Edits to a minibinder against Trichodesmium erythraeum MsrA

The target was peptide methionine sulfoxide reductase MsrA from Trichodesmium erythraeum.

Target sequence: MLDTIVLGGGCFWCVESVFLSVVGVKEVESGYAGGNTKNPDYRSICSGKTGHAEVVKVSFDTEKISLSQILEIFFATHDPTTPNRQGNDVGTQYRSVVMCHSQEQKDIAQEVISTLGNNGTFENPIVTEVVDLKDYYRAEEYHQNYFNKNPYQPYCVFSIPPKLQKLKKYFPDQVSA

Starting binder sequence: QSLRYFSEDDQEFMRRLFGGEEAERLLRQIAELSDADQRAMLEILRQARALTSPGEKARFVEAFAIGVEYLRELEAR

Predicted structure:
């Protein structure tokens, strides 16, 4: 059975690349969600005035990977402790957010956050928003599968390989070859 | 191979950021990369000039080295 979750954790090129490598993930789509404007585009999102986050919609096989495991990977591969920022990317579009389609998903996300906040994984409080998914907008085609299409792009070369290395180290049973 | 895009100031900055031995090792590895990839690593390095905290610098040092190795492996394919 397939389920979906919408996740924001900085530049969606980075989050996309992580989940494209995860066993049990069937589709990863980059998009915009969480704001109030209709039909946003990348330029408008970059203004920081739409309220939308850069997100990925992750479709996964619940028989192969659980939502808890998806979220553990998510929290291990970005910094969830910096309000409206991911590393050098500053703005509300880069906020850490989990956007859910059910109360069950929100409860699971809150439980994962509580566990990680209490076990010393992070030195600062987790600031990730857990909210209902409202309107979701697929990002422009050139953003989809971006790192595989642009493997030499300097931002990607700096930002993505360290995350993939961490994924392989801490989640070896969840990484495709 | 030759290091074509890193100025003396860039190399000195690397030495201060990474330490002399590690900076020289990385510069030798970068010299083996294509022109495009040398320019990519230079662009990344120059962004580090704005870093002020030891934690940010430590994270940058690790990520930069991983990026160099990633590009070396990619070019070897």
């Amino acid at each position: 059975m397939l389920d979906t979750i919408v996740l924001g954790g900085g530049c969606f090129w980075c989050v996309e690349s992580v989940f494209l490598s995860v066993v049990g993930v069937k589709e990863v789509e980059s998009g915009y969600a969480g704001g109030n404007t209709k039909n946003p585009d990348y330029r408008s999102i970059c203004s920081g005035k739409t309220g939308h986050a850069e997100v990925v919609k992750v479709s996964f096989d619940t028989e192969k990977i659980s939502l808890s495991q998806i979220l553990e990977i998510f929290f291990a591969t970005h910094d969830p402790t910096t309000p409206n920022r991911q590393g050098n990317d500053v703005g509300t579009q880069y906020r850490s957010v989990v956007m859910c389609h059910s109360q069950e998903q929100k409860d699971i996300a809150q439980e994962v956050i509580s566990t990680l906040g209490n076990n010393g994984t992070f030195e600062n409080p987790i600031v990730t928003e857990v909210v209902d998914l409202k309107d979701y907008y697929r990002a422009e085609e050139y953003h989809q599968n971006y790192f595989n299409k642009n493997p030499y792009q300097p931002y990607c070369v700096f930002s993505i390989p360290p995350k993939l290395q961490k994924l392989k180290k801490y989640f070896p049973d969840q990484v495709s070859a | 191979q030759s290091l074509r895009y890193f100025s003396e100031d860039d190399q000195e900055f690397m030495r201060r950021l990474f330490g002399g031995e590690e900076a020289e090792r990385l510069l030798r590895q970068i010299a083996e990369l294509s022109d495009a990839d040398q320019r990519a690593m230079l662009e990344i390095l120059r962004q580090a000039r704005a870093l002020t905290s030891p934690g940010e610098k430590a994270r940058f040092v690790e990520a930069f080295a991983i990026g160099v190795e990633y590009l070396r492996e990619l070019e070897a394919r």

Nothing here was measured at the bench; the structures and the effects on binding are all computed predictions.

(1) The starting design served as the first baseline, and the first variant combined D37M, F60M and G67F. Binder D37, on helix 3, lay against target Y152, while on helix 4, F60 met target F158 and G67 grazed target V157. Carrying these edits, the binder was predicted to attach less firmly. It had no reliable placement on the target, and no single edit could be blamed.

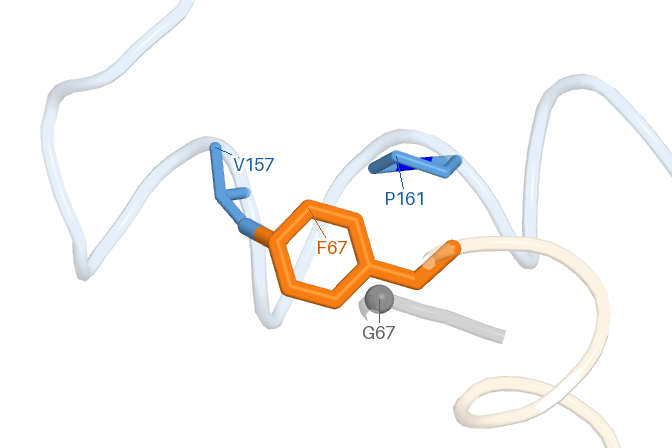
G67F near target V157 and P161, with the old residue in gray, the new side chain in orange and target residues in blue. Here and below, any dashes link polar atoms that lie close in one sampled model; some don't hold up in repeat predictions, and the text doesn't count them.

(2) Next came I44L, L71R and L74N together. Binder I44 touched target P154 and F158, L71 touched target Y152 and V157, and L74 touched target P151 and Y152. This variant was a weaker predicted binder than the baseline, with an uncertain bound position. Making two nonpolar contact residues polar was a plausible cost, though the edits were not separated.

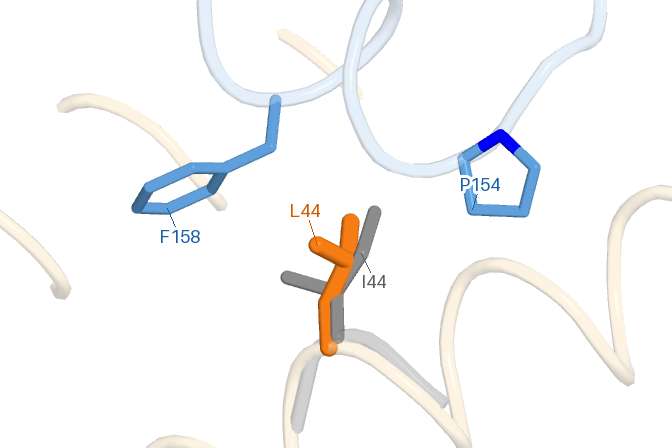
I44L laid onto the baseline pose, with target P154 and F158.

(3) F64Y added a hydroxyl to a helix 4 ring that only brushed target F158. With F64Y, the binder was expected to bind about as tightly. The tyrosine stayed just as marginal to F158, which probably explains the indifference, and the baseline kept F64.

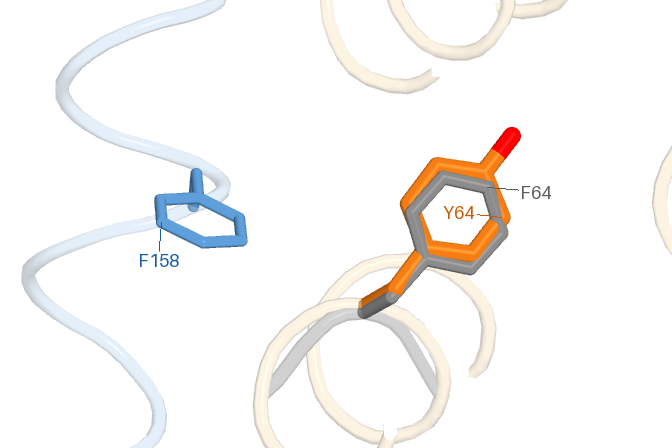
F64Y beside target F158.

(4) L74R changed only the leucine resting on target P151 and Y152. According to the prediction, it made the binder worse at holding the target. No dependable complex emerged, but a long, charged side chain seemed a poor substitute for leucine against proline and tyrosine rings.

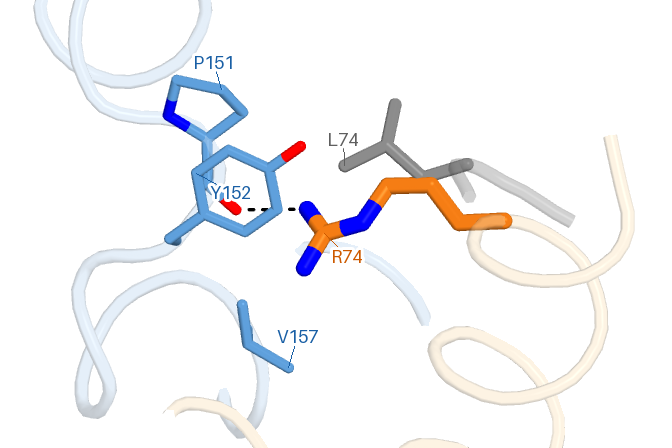
L74R with target P151, Y152 and V157.

(5) Y70M replaced a helix 4 tyrosine that sat against target F147, V157 and P161 and hydrogen bonded to the backbone of target P151. The edit was predicted to leave the binder less able to bind. Its new contacts could not be assigned. Methionine is hydrophobic but lacks both the ring and the hydroxyl, and either loss could have mattered.

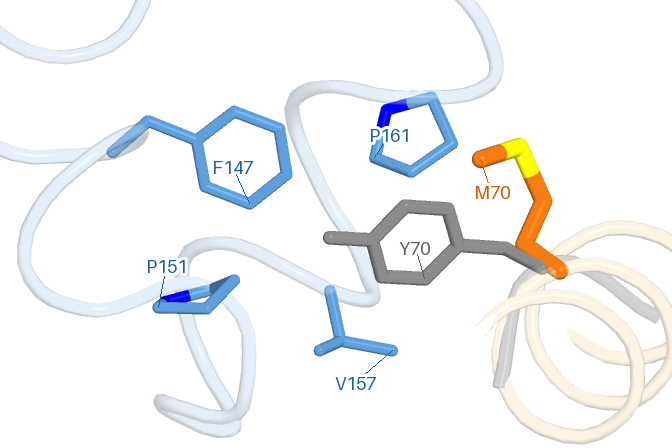
Y70M laid onto the baseline pose, with target F147, P151, V157 and P161.

(6) Y70S put a small hydroxyl-bearing residue in place of that same tyrosine. The computed effect on binding was unfavorable, and the binder found no convincing position. Serine was presumably too short to reach the target P151 backbone or cover the nonpolar residues nearby.

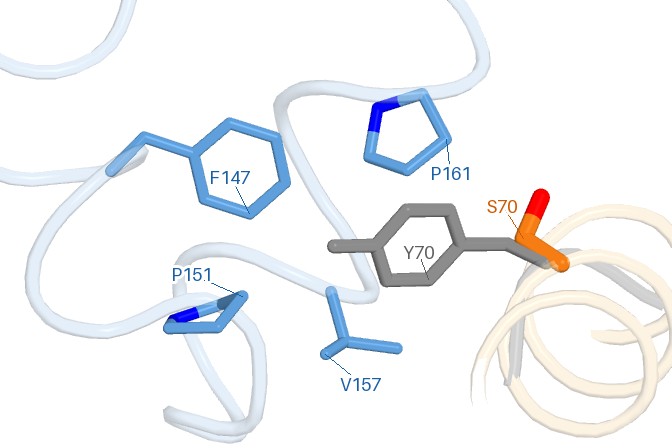
Y70S overlaid on the baseline pose, with target F147, P151, V157 and P161.

(7) I66K altered the helix 4 isoleucine that contacted target P161, P162 and Q165. Carrying I66K, the binder was expected to attach less firmly. The modelled arrangement was too uncertain to read, but the adjacent prolines likely suited a compact hydrophobic partner better than a flexible, charged one.

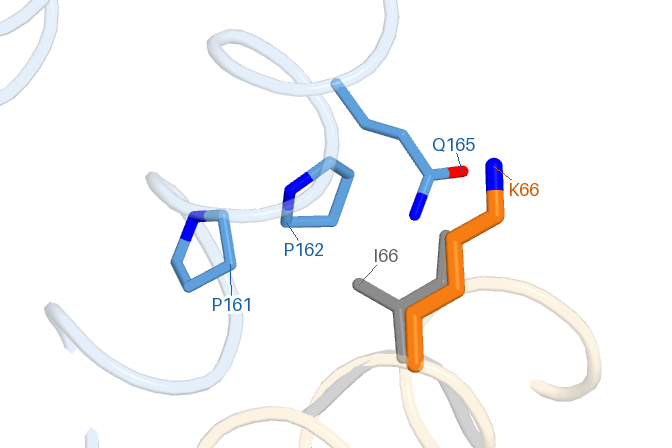
I66K laid onto the baseline pose, with target P161, P162 and Q165.

(8) Y70E put an acid where the tyrosine had spanned target F147, V157 and P161 and bonded to P151. The variant was modelled as a weaker binder than the baseline, without a trustworthy pose. A charged glutamate cannot donate a hydrogen bond to a backbone carbonyl, and burying it among nonpolar residues was probably costly too.

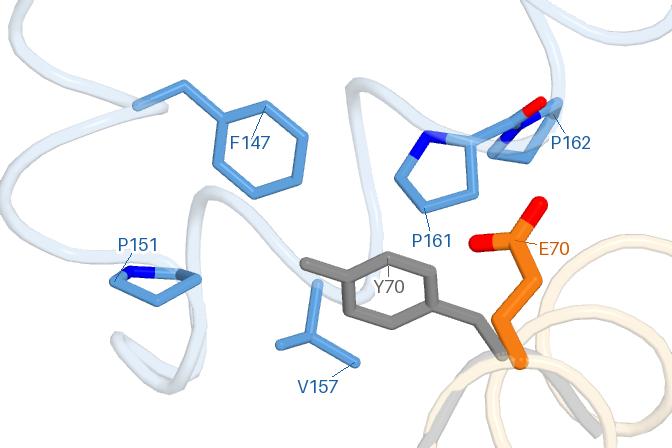
Y70E overlaid on the baseline pose, with target F147, P151, V157, P161 and P162.

(9) L74H exchanged the leucine on target P151 and Y152 for histidine. With L74H, the binder was expected to bind less tightly. Its placement was unresolved, though a flat, polar ring may have matched this spot less well than leucine's branched hydrocarbon.

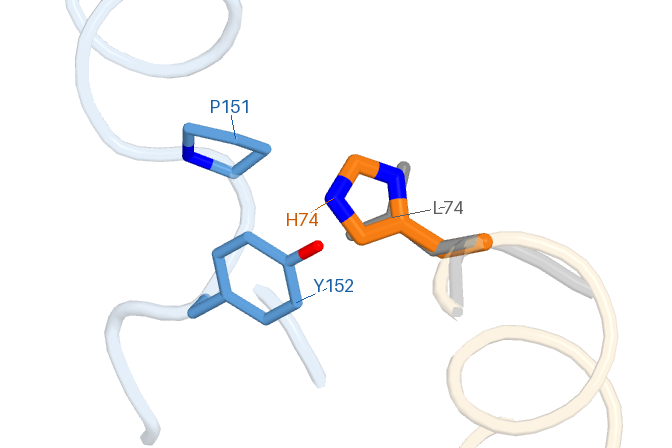
L74H laid onto the baseline pose, with target P151 and Y152.

(10) L71F enlarged the leucine that lay against target Y152 and V157. According to the prediction, the binder became worse at holding the target. No reliable contacts were available for the new ring. Since phenylalanine is also hydrophobic, size or shape was the likelier problem.

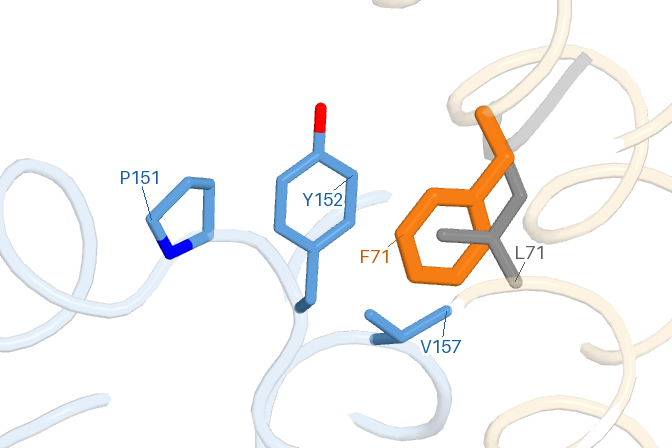
L71F with target P151, Y152 and V157.

(11) F60L swapped the binder ring touching target F158 for a smaller aliphatic side chain. This was predicted to leave the binder less able to bind, and the complex was poorly defined. Contact between the two aromatic rings may have provided something leucine could not.

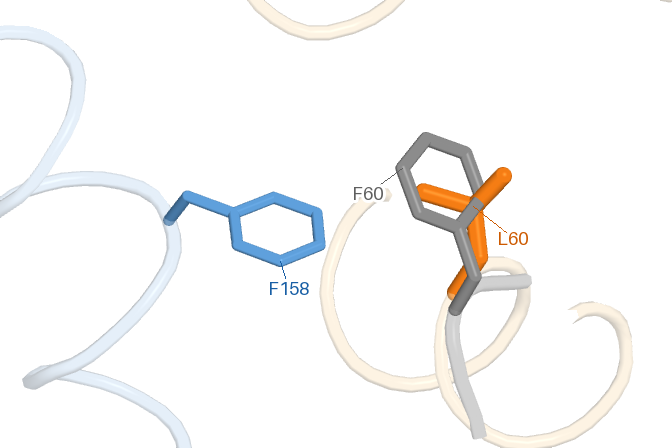
F60L beside target F158.

(12) A63K lengthened a helix 4 alanine that also touched target F158. Its computed effect on binding was strongly favorable. K63 kept the F158 contact and reached target P162 as well. No salt bridge appeared, so the gain probably came from the hydrocarbon part of lysine lying across both rings. This variant became the baseline.

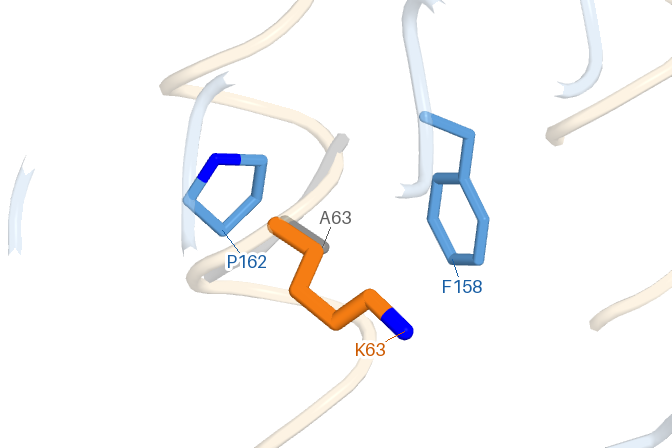
A63K with target F158 and P162.

(13) On the baseline containing K63, L74M replaced the leucine against target P151 and Y152. Carrying L74M, the binder was predicted to attach far less firmly, and it could not be placed with confidence. Taken with the arginine and histidine results, this suggested that leucine's branched shape mattered as well as its hydrophobicity.

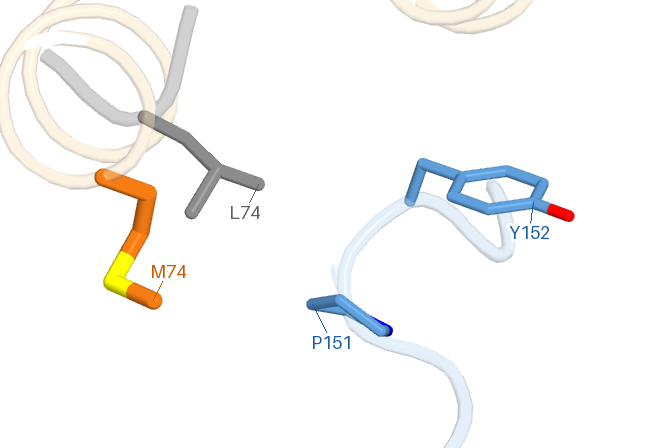
L74M with target P151 and Y152.

(14) A40T changed a helix 3 alanine resting on target P154. The variant was a much stronger predicted binder than the baseline. T40 still touched P154, so the contacts alone did not explain the size of the gain, although a snugger fit against the proline was possible. T40 joined K63 in the baseline.

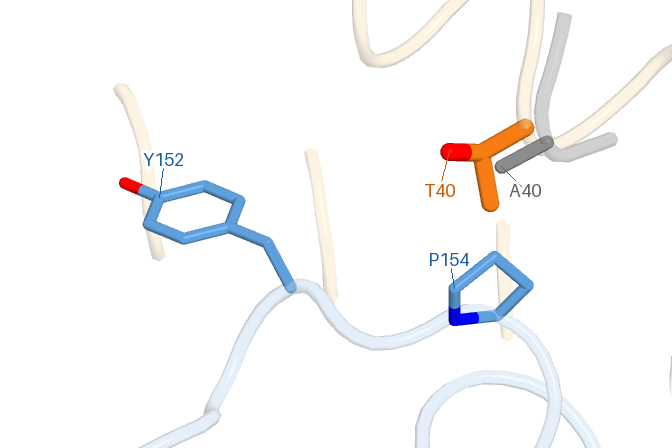
A40T with target Y152 and P154.

(15) Y70M was then made with T40 and K63 present. Here the tyrosine lay against target F147, P151, V157 and P161 and retained its hydrogen bond to the P151 backbone. With Y70M, the binder was expected to bind far less tightly. Again there was no credible pose, suggesting that the gains elsewhere could not make up for losing this tyrosine.

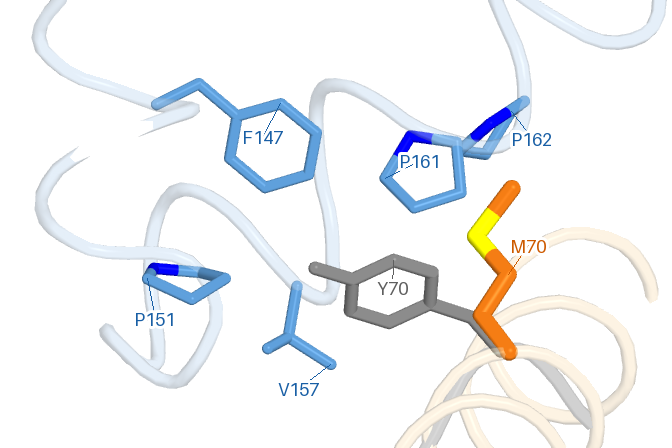
Y70M laid onto the baseline pose, with target F147, P151, V157, P161 and P162.

(16) D37V, T40W and I66Y came together. Binder D37 had touched target Y152, T40 target P154, and I66 target P161, P162 and Q165. According to the prediction, the combination made the binder far worse at holding the target. V37 and Y66 kept the same partners, while W40 spread over target P154, V157 and F158. Binder M41 and F64 gained contact with target F158 as binder F60 lost it, and binder E75 formed a hydrogen bond to target Y152. The bulkier residues may have disturbed the fit despite the added contacts, but no one edit could be singled out.

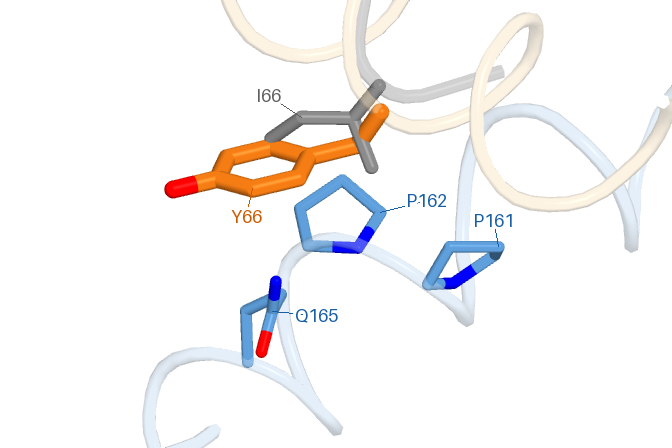
I66Y with target P161, P162 and Q165.

(17) S2E, D37G and V61R were combined on the same baseline. Binder D37 leaned on target Y152, whereas S2, in a loop, and V61, on helix 4, had no consistent contact with the target. The variant was predicted to leave the binder better able to bind, and it became the baseline. E2 and R61 remained without steady partners, and G37 only skimmed Y152. Binder A36 now met that tyrosine, T40 hydrogen bonded to its backbone, and I44 regained contact with target P154, while Y70 stopped packing against target P151. Removing the aspartate may have let helix 3 settle closer, but D37G was never tested alone.

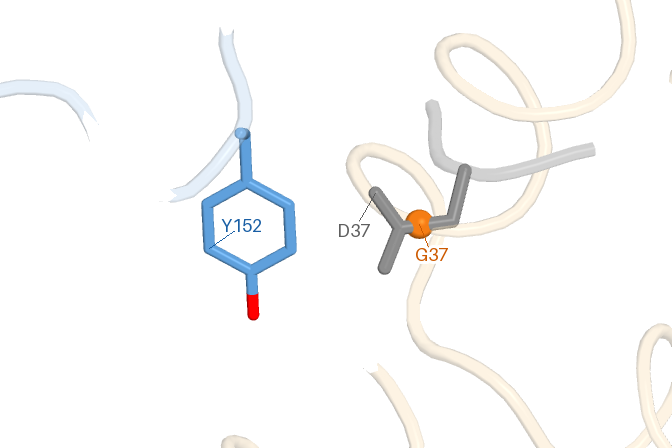
D37G beside target Y152.

The best design overall was variant 17, which carried S2E, D37G, A40T, V61R and A63K. It was predicted to bind far better than the start, and its interface was modelled with confidence.

Final binder sequence: QELRYFSEDDQEFMRRLFGGEEAERLLRQIAELSDAGQRTMLEILRQARALTSPGEKARFREKFAIGVEYLRELEAR

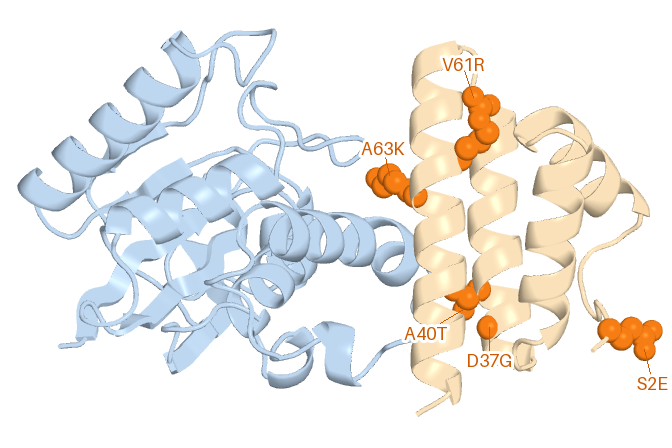
The final complex, with the target in pale blue, the binder in pale orange and side chains that differ from the start as orange spheres.

For this target, the predictions favored covering a largely nonpolar, proline-rich patch with helices 3 and 4. On helix 4, they preferred tyrosine at 70, with its ring against target F147, V157 and P161 and a hydrogen bond to the P151 backbone. Leucines at 71 and 74 suited the area around target Y152, as did isoleucine at 66 over target P161 and P162, and phenylalanine at 60 against target F158.

The clearest predicted gains came from extending alanines already at the interface: lysine at 63 to span target F158 and P162, and threonine at 40 against target P154. In the final model, binder A36, T40 and E75 also engaged target Y152, while E43 and I44 helped cover target P154. Glycine at 37 was favored only as part of a combination, and position 64 accepted either phenylalanine or tyrosine.

The predictions argued against the charged or small polar replacements tried at 66, 70 and 74, and against adding bulky aromatics at 40 and 66 together with valine at 37. Even the hydrophobic swaps F60L, Y70M, L71F and L74M were disfavored, so side-chain shape appeared to matter along with nonpolar character.